# Fitting a helical minibinder to a DUF4424 protein

The site on this DUF4424 domain-containing protein from Caulobacterales poses a problem of mixed chemistry. Its strands and loops set hydrophobic side chains among charged ones, so a binder must cover oily surface without leaving buried polar groups unpaired.

Target sequence: MRARIWAGMALVMLAATPVRAETRMFSYDPISPDAKRLTGAGVTILFNQGLLGPGRPIKVLATGVPAEARLKDARQKDLGPDGLSAMEGVDTDVMLYEVDASAAQGKIYVRAFCAGSTRLWLSFSTIVIRRDLRIQAFGDDPKAAGKARLCGTLDFSYRGEWRLPKGRSAPDPMQDWTDSPQHPDTSY

The starting binder has 63 residues and meets the target with two helices: MSRKNRTPEENRAILEYLGRTLAHLKNVLILAKSEGASEATIRSIEKKIEKVERAKREVLASL

Co-folded model of the target and the binder:
Amino acid sequence: MRARIWAGMALVMLAATPVRAETRMFSYDPISPDAKRLTGAGVTILFNQGLLGPGRPIKVLATGVPAEARLKDARQKDLGPDGLSAMEGVDTDVMLYEVDASAAQGKIYVRAFCAGSTRLWLSFSTIVIRRDLRIQAFGDDPKAAGKARLCGTLDFSYRGEWRLPKGRSAPDPMQDWTDSPQHPDTSY
Amino acid sequence: MSRKNRTPEENRAILEYLGRTLAHLKNVLILAKSEGASEATIRSIEKKIEKVERAKREVLASL
């Protein structure tokens, strides 16, 4: 009896090492009026990337806001009975998240992106290195209980990658940044 | 040595690019601090900010 308990405890300790997704960070320049209006000079997105599947955004920083928006999972039914498909001008093949408005930083983003709303959702096109990004912002409609509204469609051009460094030999955080096709070439 | 000869349009584009770069670097600094990046990483980002600020001043002075 006691030897079986010890073997179970040892097995649990060997299984305590989780495999984690890689944390990556892309910055984007605005290319649409809504992206300029709502973010200033653009956004930086912190996301988790596994070996397979798309990057999952976890934080967003707009350059005009010295605060970060933490993202949490969202369900389309939170936007209303038919979710995104009931809304005009809205992409439906997207990743949907809610800004965590339980924190003061999240409330700042709700107010900035969807004035008059109390909740903010963001949809993301697929996050791929050197690919442009679309974000659509949604808030609860103050004039229609239980329904969301589109607050803006934000188109961005990819600017570069910054990697969150680990340990003493962290890579240069600006390495991929200088390869952006929008960088003016002054070497002539 | 002589400066590069750039058109007014090229100078405006460089200034806009450097301005956006500076804005992004300031946000990257915020995220690095909140994610617990090392002091060496923070110093590296701060040095990049200083380089971009200097480059921006140099372009402005050439107008």
């Amino acid at each position: 009896m006691r030897a079986r308990i010890w073997a179970g405890m040892a097995l649990v300790m060997l299984a305590a090492t989780p495999v984690r997704a890689e944390t990556r960070m892309f910055s984007y320049d605005p290319i649409s009026p809504d992206a300029k209006r709502l973010t200033g000079a653009g956004v930086t997105i912190l996301f988790n990337q596994g070996l397979l599947g798309p990057g999952r955004p976890i934080k967003v920083l707009a350059t005009g806001v010295p605060a970060e928006a933490r993202l949490k999972d969202a369900r389309q039914k939170d936007l209303g009975p038919d979710g995104l498909s009931a809304m005009e001008g809205v992409d439906t093949d997207v990743m949907l998240y809610e800004v965590d408005a339980s924190a003061a930083q999240g409330k700042i983003y709700v107010r900035a992106f969807c004035a008059g709303s109390t909740r903010l959702w963001l949809s993301f096109s697929t996050i791929v290195i050197r690919r442009d990004l679309r974000i659509q912002a949604f808030g609860d409609d103050p004039k229609a209980a239980g329904k969301a509204r589109l607050c803006g469609t934000l188109d961005f051009s990819y600017r570069g990658e910054w990697r969150l460094p680990k340990g003493r030999s962290a890579p240069d955080p600006m390495q991929d940044w200088t390869d952006s096709p929008q960088h003016p070439d002054t070497s002539y | 040595m002589s400066r590069k000869n750039r058109t007014p349009e090229e100078n405006r584009a460089i200034l806009e690019y450097l301005g956006r770069t500076l804005a992004h670097l300031k946000n990257v600094l915020i995220l690095a601090k909140s994610e617990g990046a090392s002091e060496a990483t923070i110093r590296s980002i701060e040095k990049k900010i200083e380089k971009v600020e200097r480059a921006k001043r140099e372009v402005l002075a050439s107008l």

All structures and binding changes here are computational predictions, unconfirmed by measurement. Each step alters the current lead, initially the starting binder, and its substitutions are carried forward only if predicted binding improves. Residues belong to the binder unless labelled as the target's.

## The middle and end of helix 1

Step 1 introduces H24L and S34W, and there is reason to expect weaker binding. H24 hydrogen-bonds to target D29 and the backbone of target Y28 and A41. Leucine packs in the same place but cannot satisfy these polar groups. W34 likewise trades a hydrogen bond to target E68 for packing, so either loss could matter.

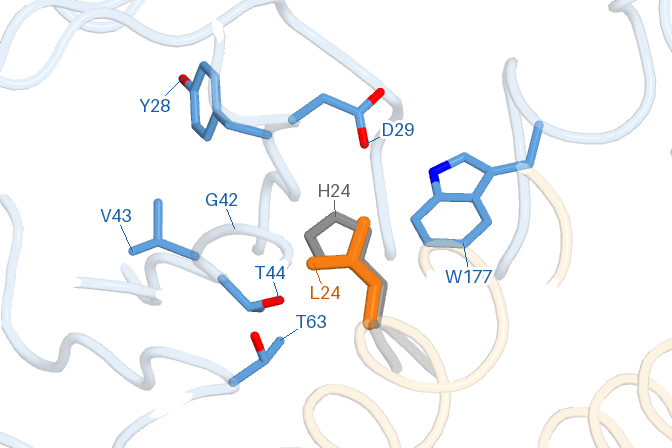
H24L near target Y28, D29 and W177, with the old side chain gray, the new one orange and target residues blue. Each close-up shows one of several predicted models, with close polar atoms joined by dashes; the text goes by what most predictions agree on, which may be fewer bonds.

In step 2, E35N with V59L lowers predicted affinity. E35 packs against target L46 and forms a salt bridge with target K59, whereas the shorter, neutral asparagine only grazes them. Position 59, on helix 2, makes no steady contact either way, making E35N the likelier cause.

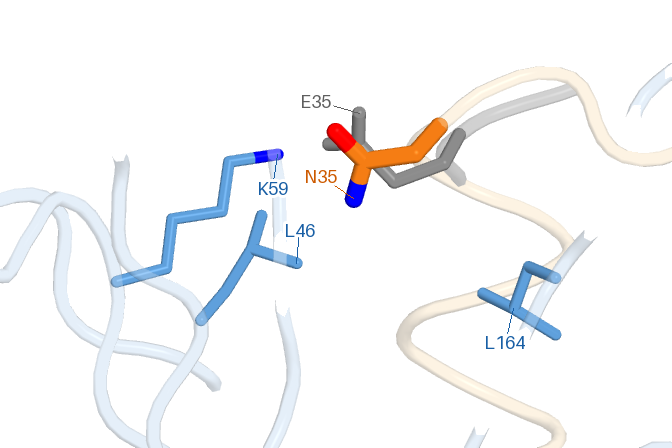
E35N beside target L46 and K59.

The binder bearing E35G and I45L, in step 3, is predicted to underperform the current lead. Glycine gives up both glutamate interactions and generally destabilizes helices. On helix 2, residue 45 moves from target W162 to P173, and S34 loses its hydrogen bond.

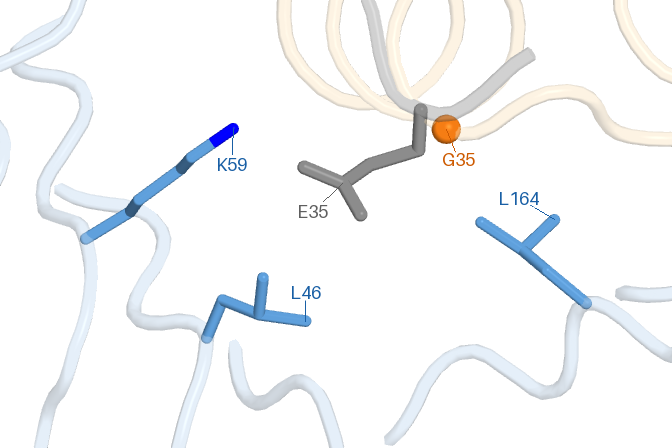
E35G with target L46, K59 and L164.

Step 4 combines T21V and E35D, which are expected to weaken binding greatly. Aspartate keeps the salt bridge but, being shorter, loses target L46. Valine lacks the hydroxyl that bonded T21 to target R159 and packs against target M174 and W177 instead, while L25 loses target M174. The cost cannot be divided between the substitutions.

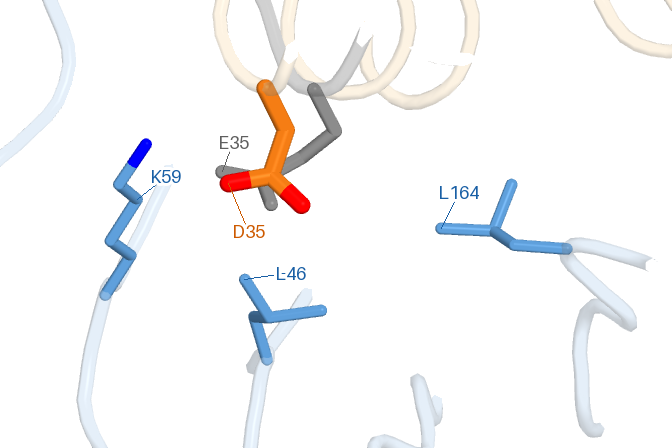
E35D near target L46 and K59.

In step 5, A23Y with E35L reduces computed affinity. Y23 adds target A41 to its contact with target T63. L35 retains target L46 but cannot form a salt bridge. Glutamate may suit this position because it offers both reach and charge, although no replacement is tested alone.

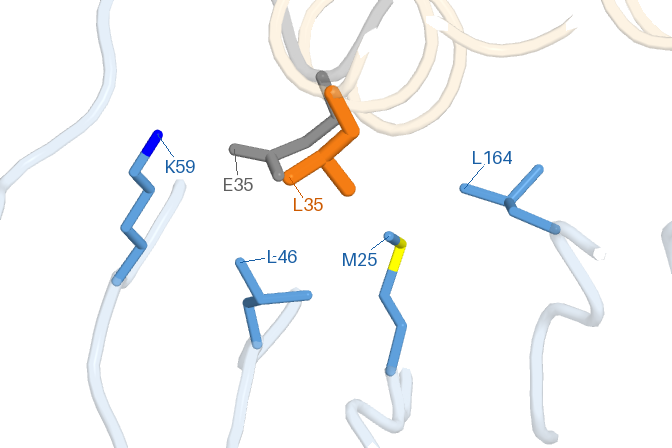
E35L among target M25, L46, K59 and L164.

The binder bearing H24W and V28A, in step 6, falls far below the current lead in predicted binding. Tryptophan may crowd the histidine's polar niche, and alanine removes bulk that lay against target M25 and W162. The model cannot place this binder confidently, so both explanations are tentative.

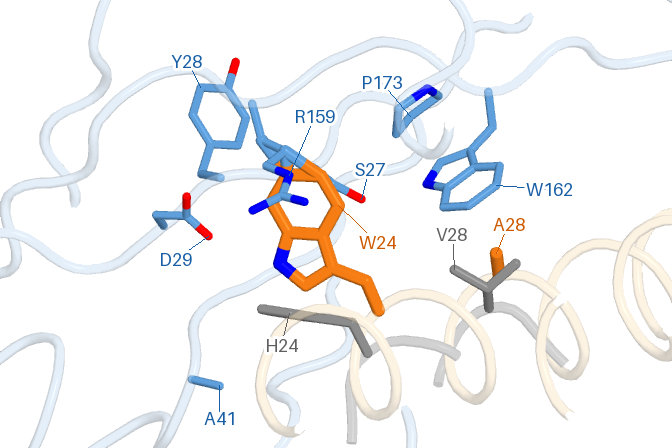
H24W and V28A with target S27, D29 and W162.

## The start of helix 1 and the target's tail

Step 7 makes A13G and Y17F, with binding expected to be neither stronger nor weaker. Glycine forfeits only a glancing contact with target P184. Phenylalanine loses the tyrosine's hydrogen bond to target R159 but still packs against it, suggesting that the hydroxyl is dispensable.

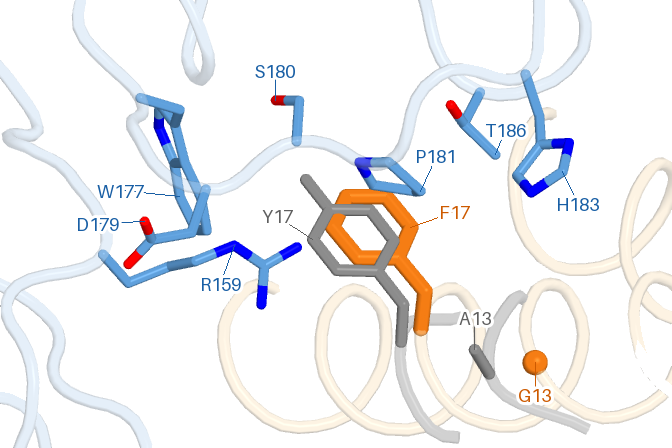
Y17F and A13G with target R159, D179 and S180.

In step 8, K4Y with R20K leaves predicted affinity about the same. Loop position 4 has no steady target contact. K20 loses the arginine's salt bridge to target D29, but also eases away from the like charge of target R159, and these effects may offset each other.

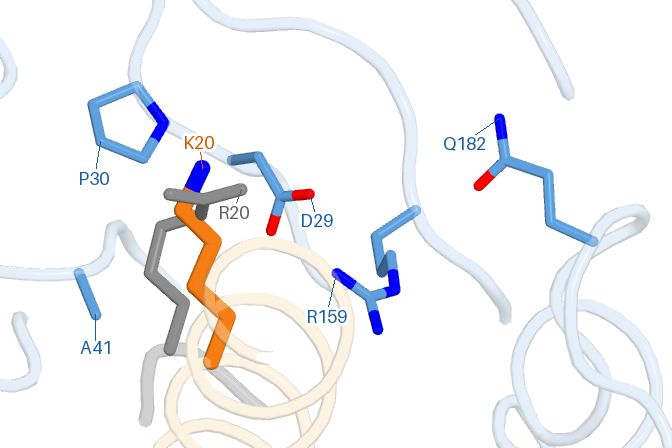
R20K near target D29, A41 and R159.

The binder bearing Y17R and V59F, in step 9, outperforms the current lead in the prediction and replaces it. Where tyrosine lay against target R159, H183 and P184, arginine forms a salt bridge with target D179 and a hydrogen bond to target Y188. I14 also gains contact with that tyrosine. Charge pairing is a plausible explanation, but F59 could contribute despite having no steady contact here.

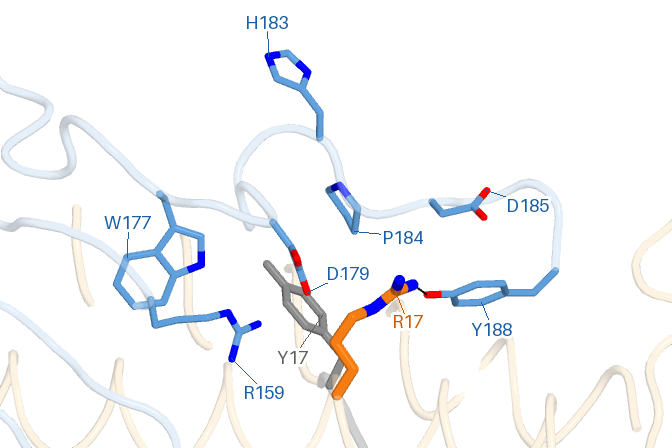
Y17R with target R159, D179 and Y188.

Step 10 introduces R3H and S44I, and there is reason to expect little change in binding. Loop position 3 loses a faint contact with target Y188. On helix 2, isoleucine packs against target P173, which serine only brushed. R17 also loses its hydrogen bond to target Y188.

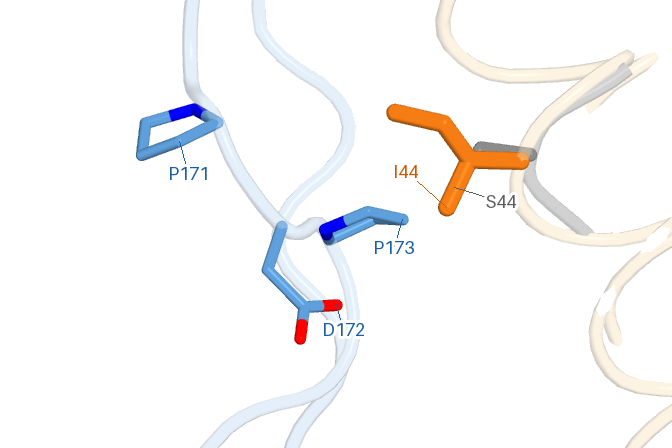
S44I beside target P171, D172 and P173.

In step 11, R3D with L18A leaves computed affinity essentially unchanged. Aspartate makes no steady contact, alanine gives up the leucine's packing against target Y188, and R17 again loses its hydrogen bond. Holding this terminal target residue seems to matter little.

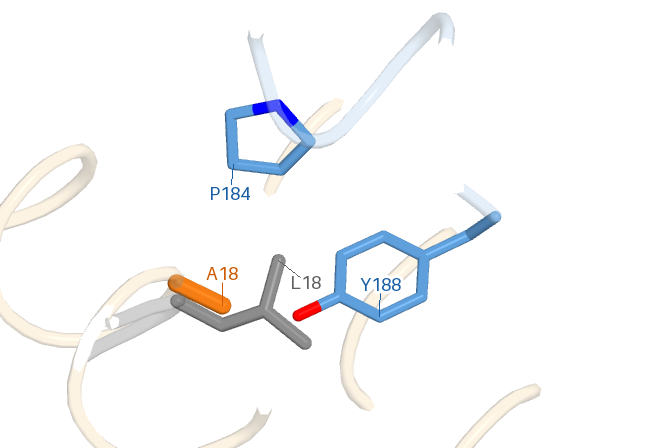
L18A near target P184 and Y188.

The binder bearing T21Y and K51Q, in step 12, is predicted to perform like the current lead. Y21 packs against target W177 instead of bonding to target R159, and Q51, on helix 2, loses a hydrogen bond to the backbone of target Q182. The binder shifts, and R17 loses its salt bridge and hydrogen bond. Aromatic packing may compensate, but neither the T21 bond nor the R17 bridge appears indispensable.

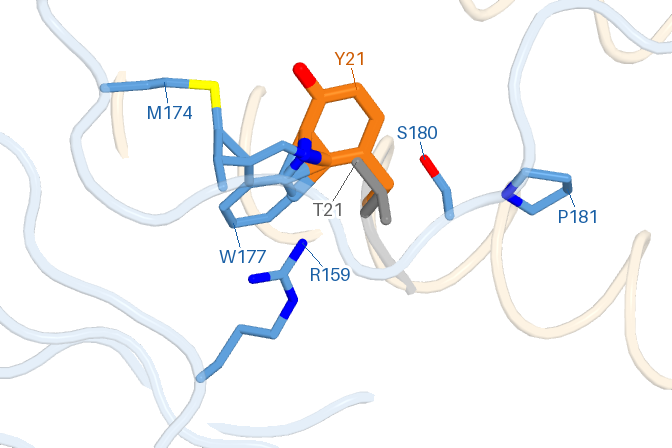
T21Y with target R159, W177 and P181.

## Helix 1 around target L61

Step 13 pairs H24W with N27Q, and much weaker binding is expected. Q27 keeps the asparagine's contacts and adds a hydrogen bond to target T44. W24, however, loses the histidine's bonds to target D29 and the backbone of target Y28, and R20 loses its salt bridge. As in steps 1 and 6, this points toward a need for a compact, polar ring at position 24.

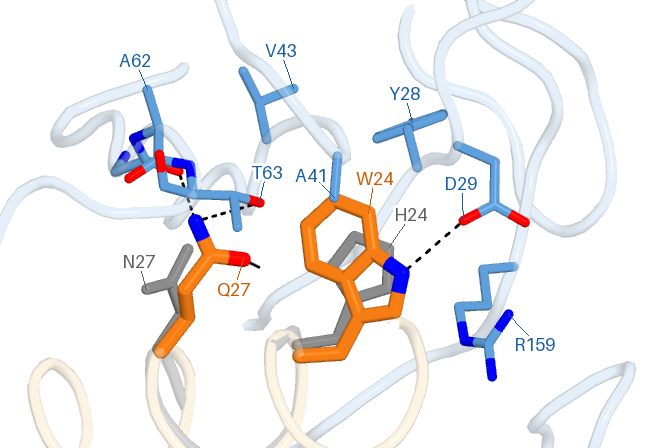
H24W and N27Q with target Y28, D29, L61 and T63.

In step 14, R3Y with I30L has little effect on predicted affinity. Y3 makes no steady contact, and L30 merely skims target L61, against which isoleucine packed. That packing apparently contributes little.

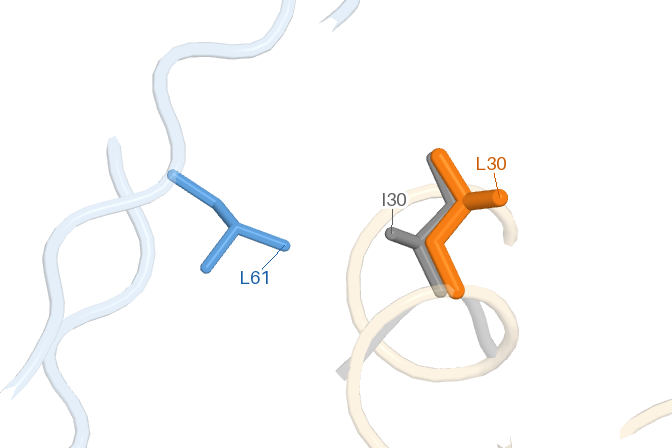
I30L beside target L61.

The binder bearing I30R and E58R, in step 15, is predicted to outperform the current lead and takes its place. R30 leaves target L61 and lightly contacts target V65, P66 and A67, while position 58 on helix 2 has no steady contact. Elsewhere, H24 regains its bond to the backbone of target A41, and V28 and A37 pack against target L164. The binder may sit better overall, since the arginines' own contacts do not explain the gain.

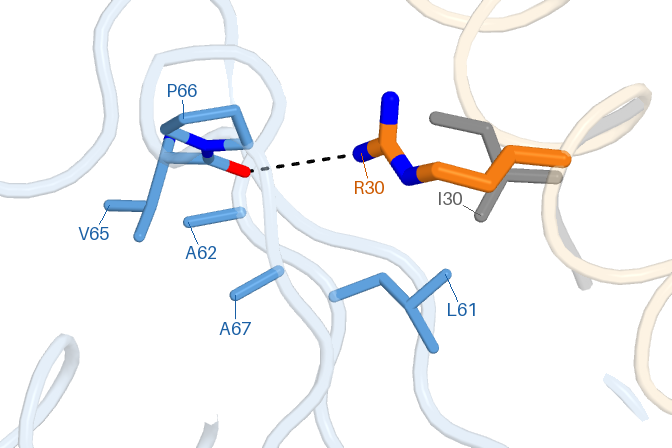
I30R with target L61, V65, P66 and A67.

Step 16 introduces L31Y and S44A. There is reason to expect stronger binding, and this design becomes the current lead. Tyrosine retains the leucine's contacts with target M25 and L61 and reaches target L46, plausibly covering this hydrophobic patch more fully. A44 keeps the serine's contact with target P173, and alanine generally favors helices, so either substitution may help. S34's hydrogen bond to target E68 is lost.

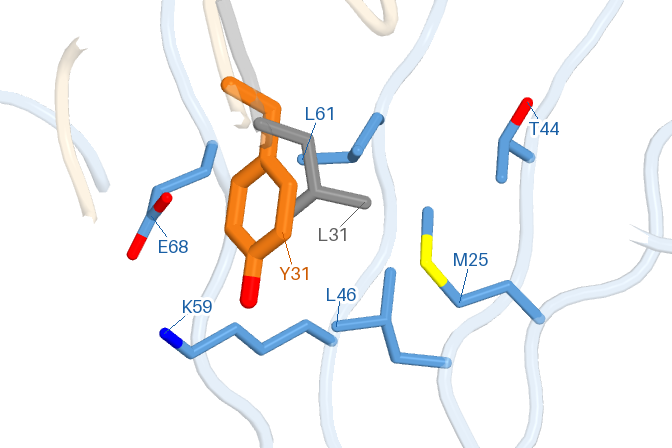
L31Y among target M25, L46 and L61.

## The interface as a whole

The best design carries Y17R, I30R, L31Y, S44A, E58R and V59F. Its interface is modelled with confidence, and its predicted binding is far better than at the start.

Final sequence: MSRKNRTPEENRAILERLGRTLAHLKNVLRYAKSEGASEATIRAIEKKIEKVERAKRRFLASL

In this model, R30 hydrogen-bonds to the backbone of target V65, and R58 and F59 pack against target Y188, contacts not seen when these residues were introduced.

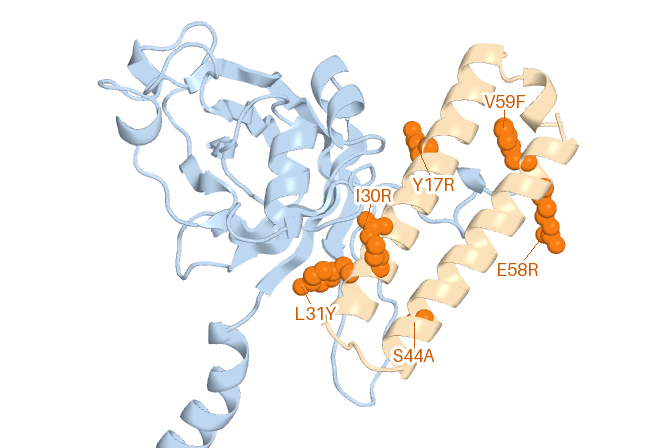
The final complex, with the target pale blue, the binder pale orange and side chains that differ from the start as orange spheres.

The predictions favor a polar center on helix 1, with H24 bonding to target D29 and the neighboring backbone. Beside it they favor hydrophobic coverage: V28 against target M25, W162 and L164, and a large aromatic residue at 31 across target M25, L46 and L61. Helix 2 extends this coverage with A44 and I45 at target P173.

Around these contacts, the favored charges complement the target's: E35 for target K59, R17 for target D179 and, though untested, K48 for target D172. Arginine is also favored at 30, while positions 3, 4, 13 and 18 appear tolerant. Because substitutions come in pairs, each assignment is an inference. The clearest warnings from the predictions are against putting a hydrophobic or bulky residue at 24, and against shortening E35 or removing its charge.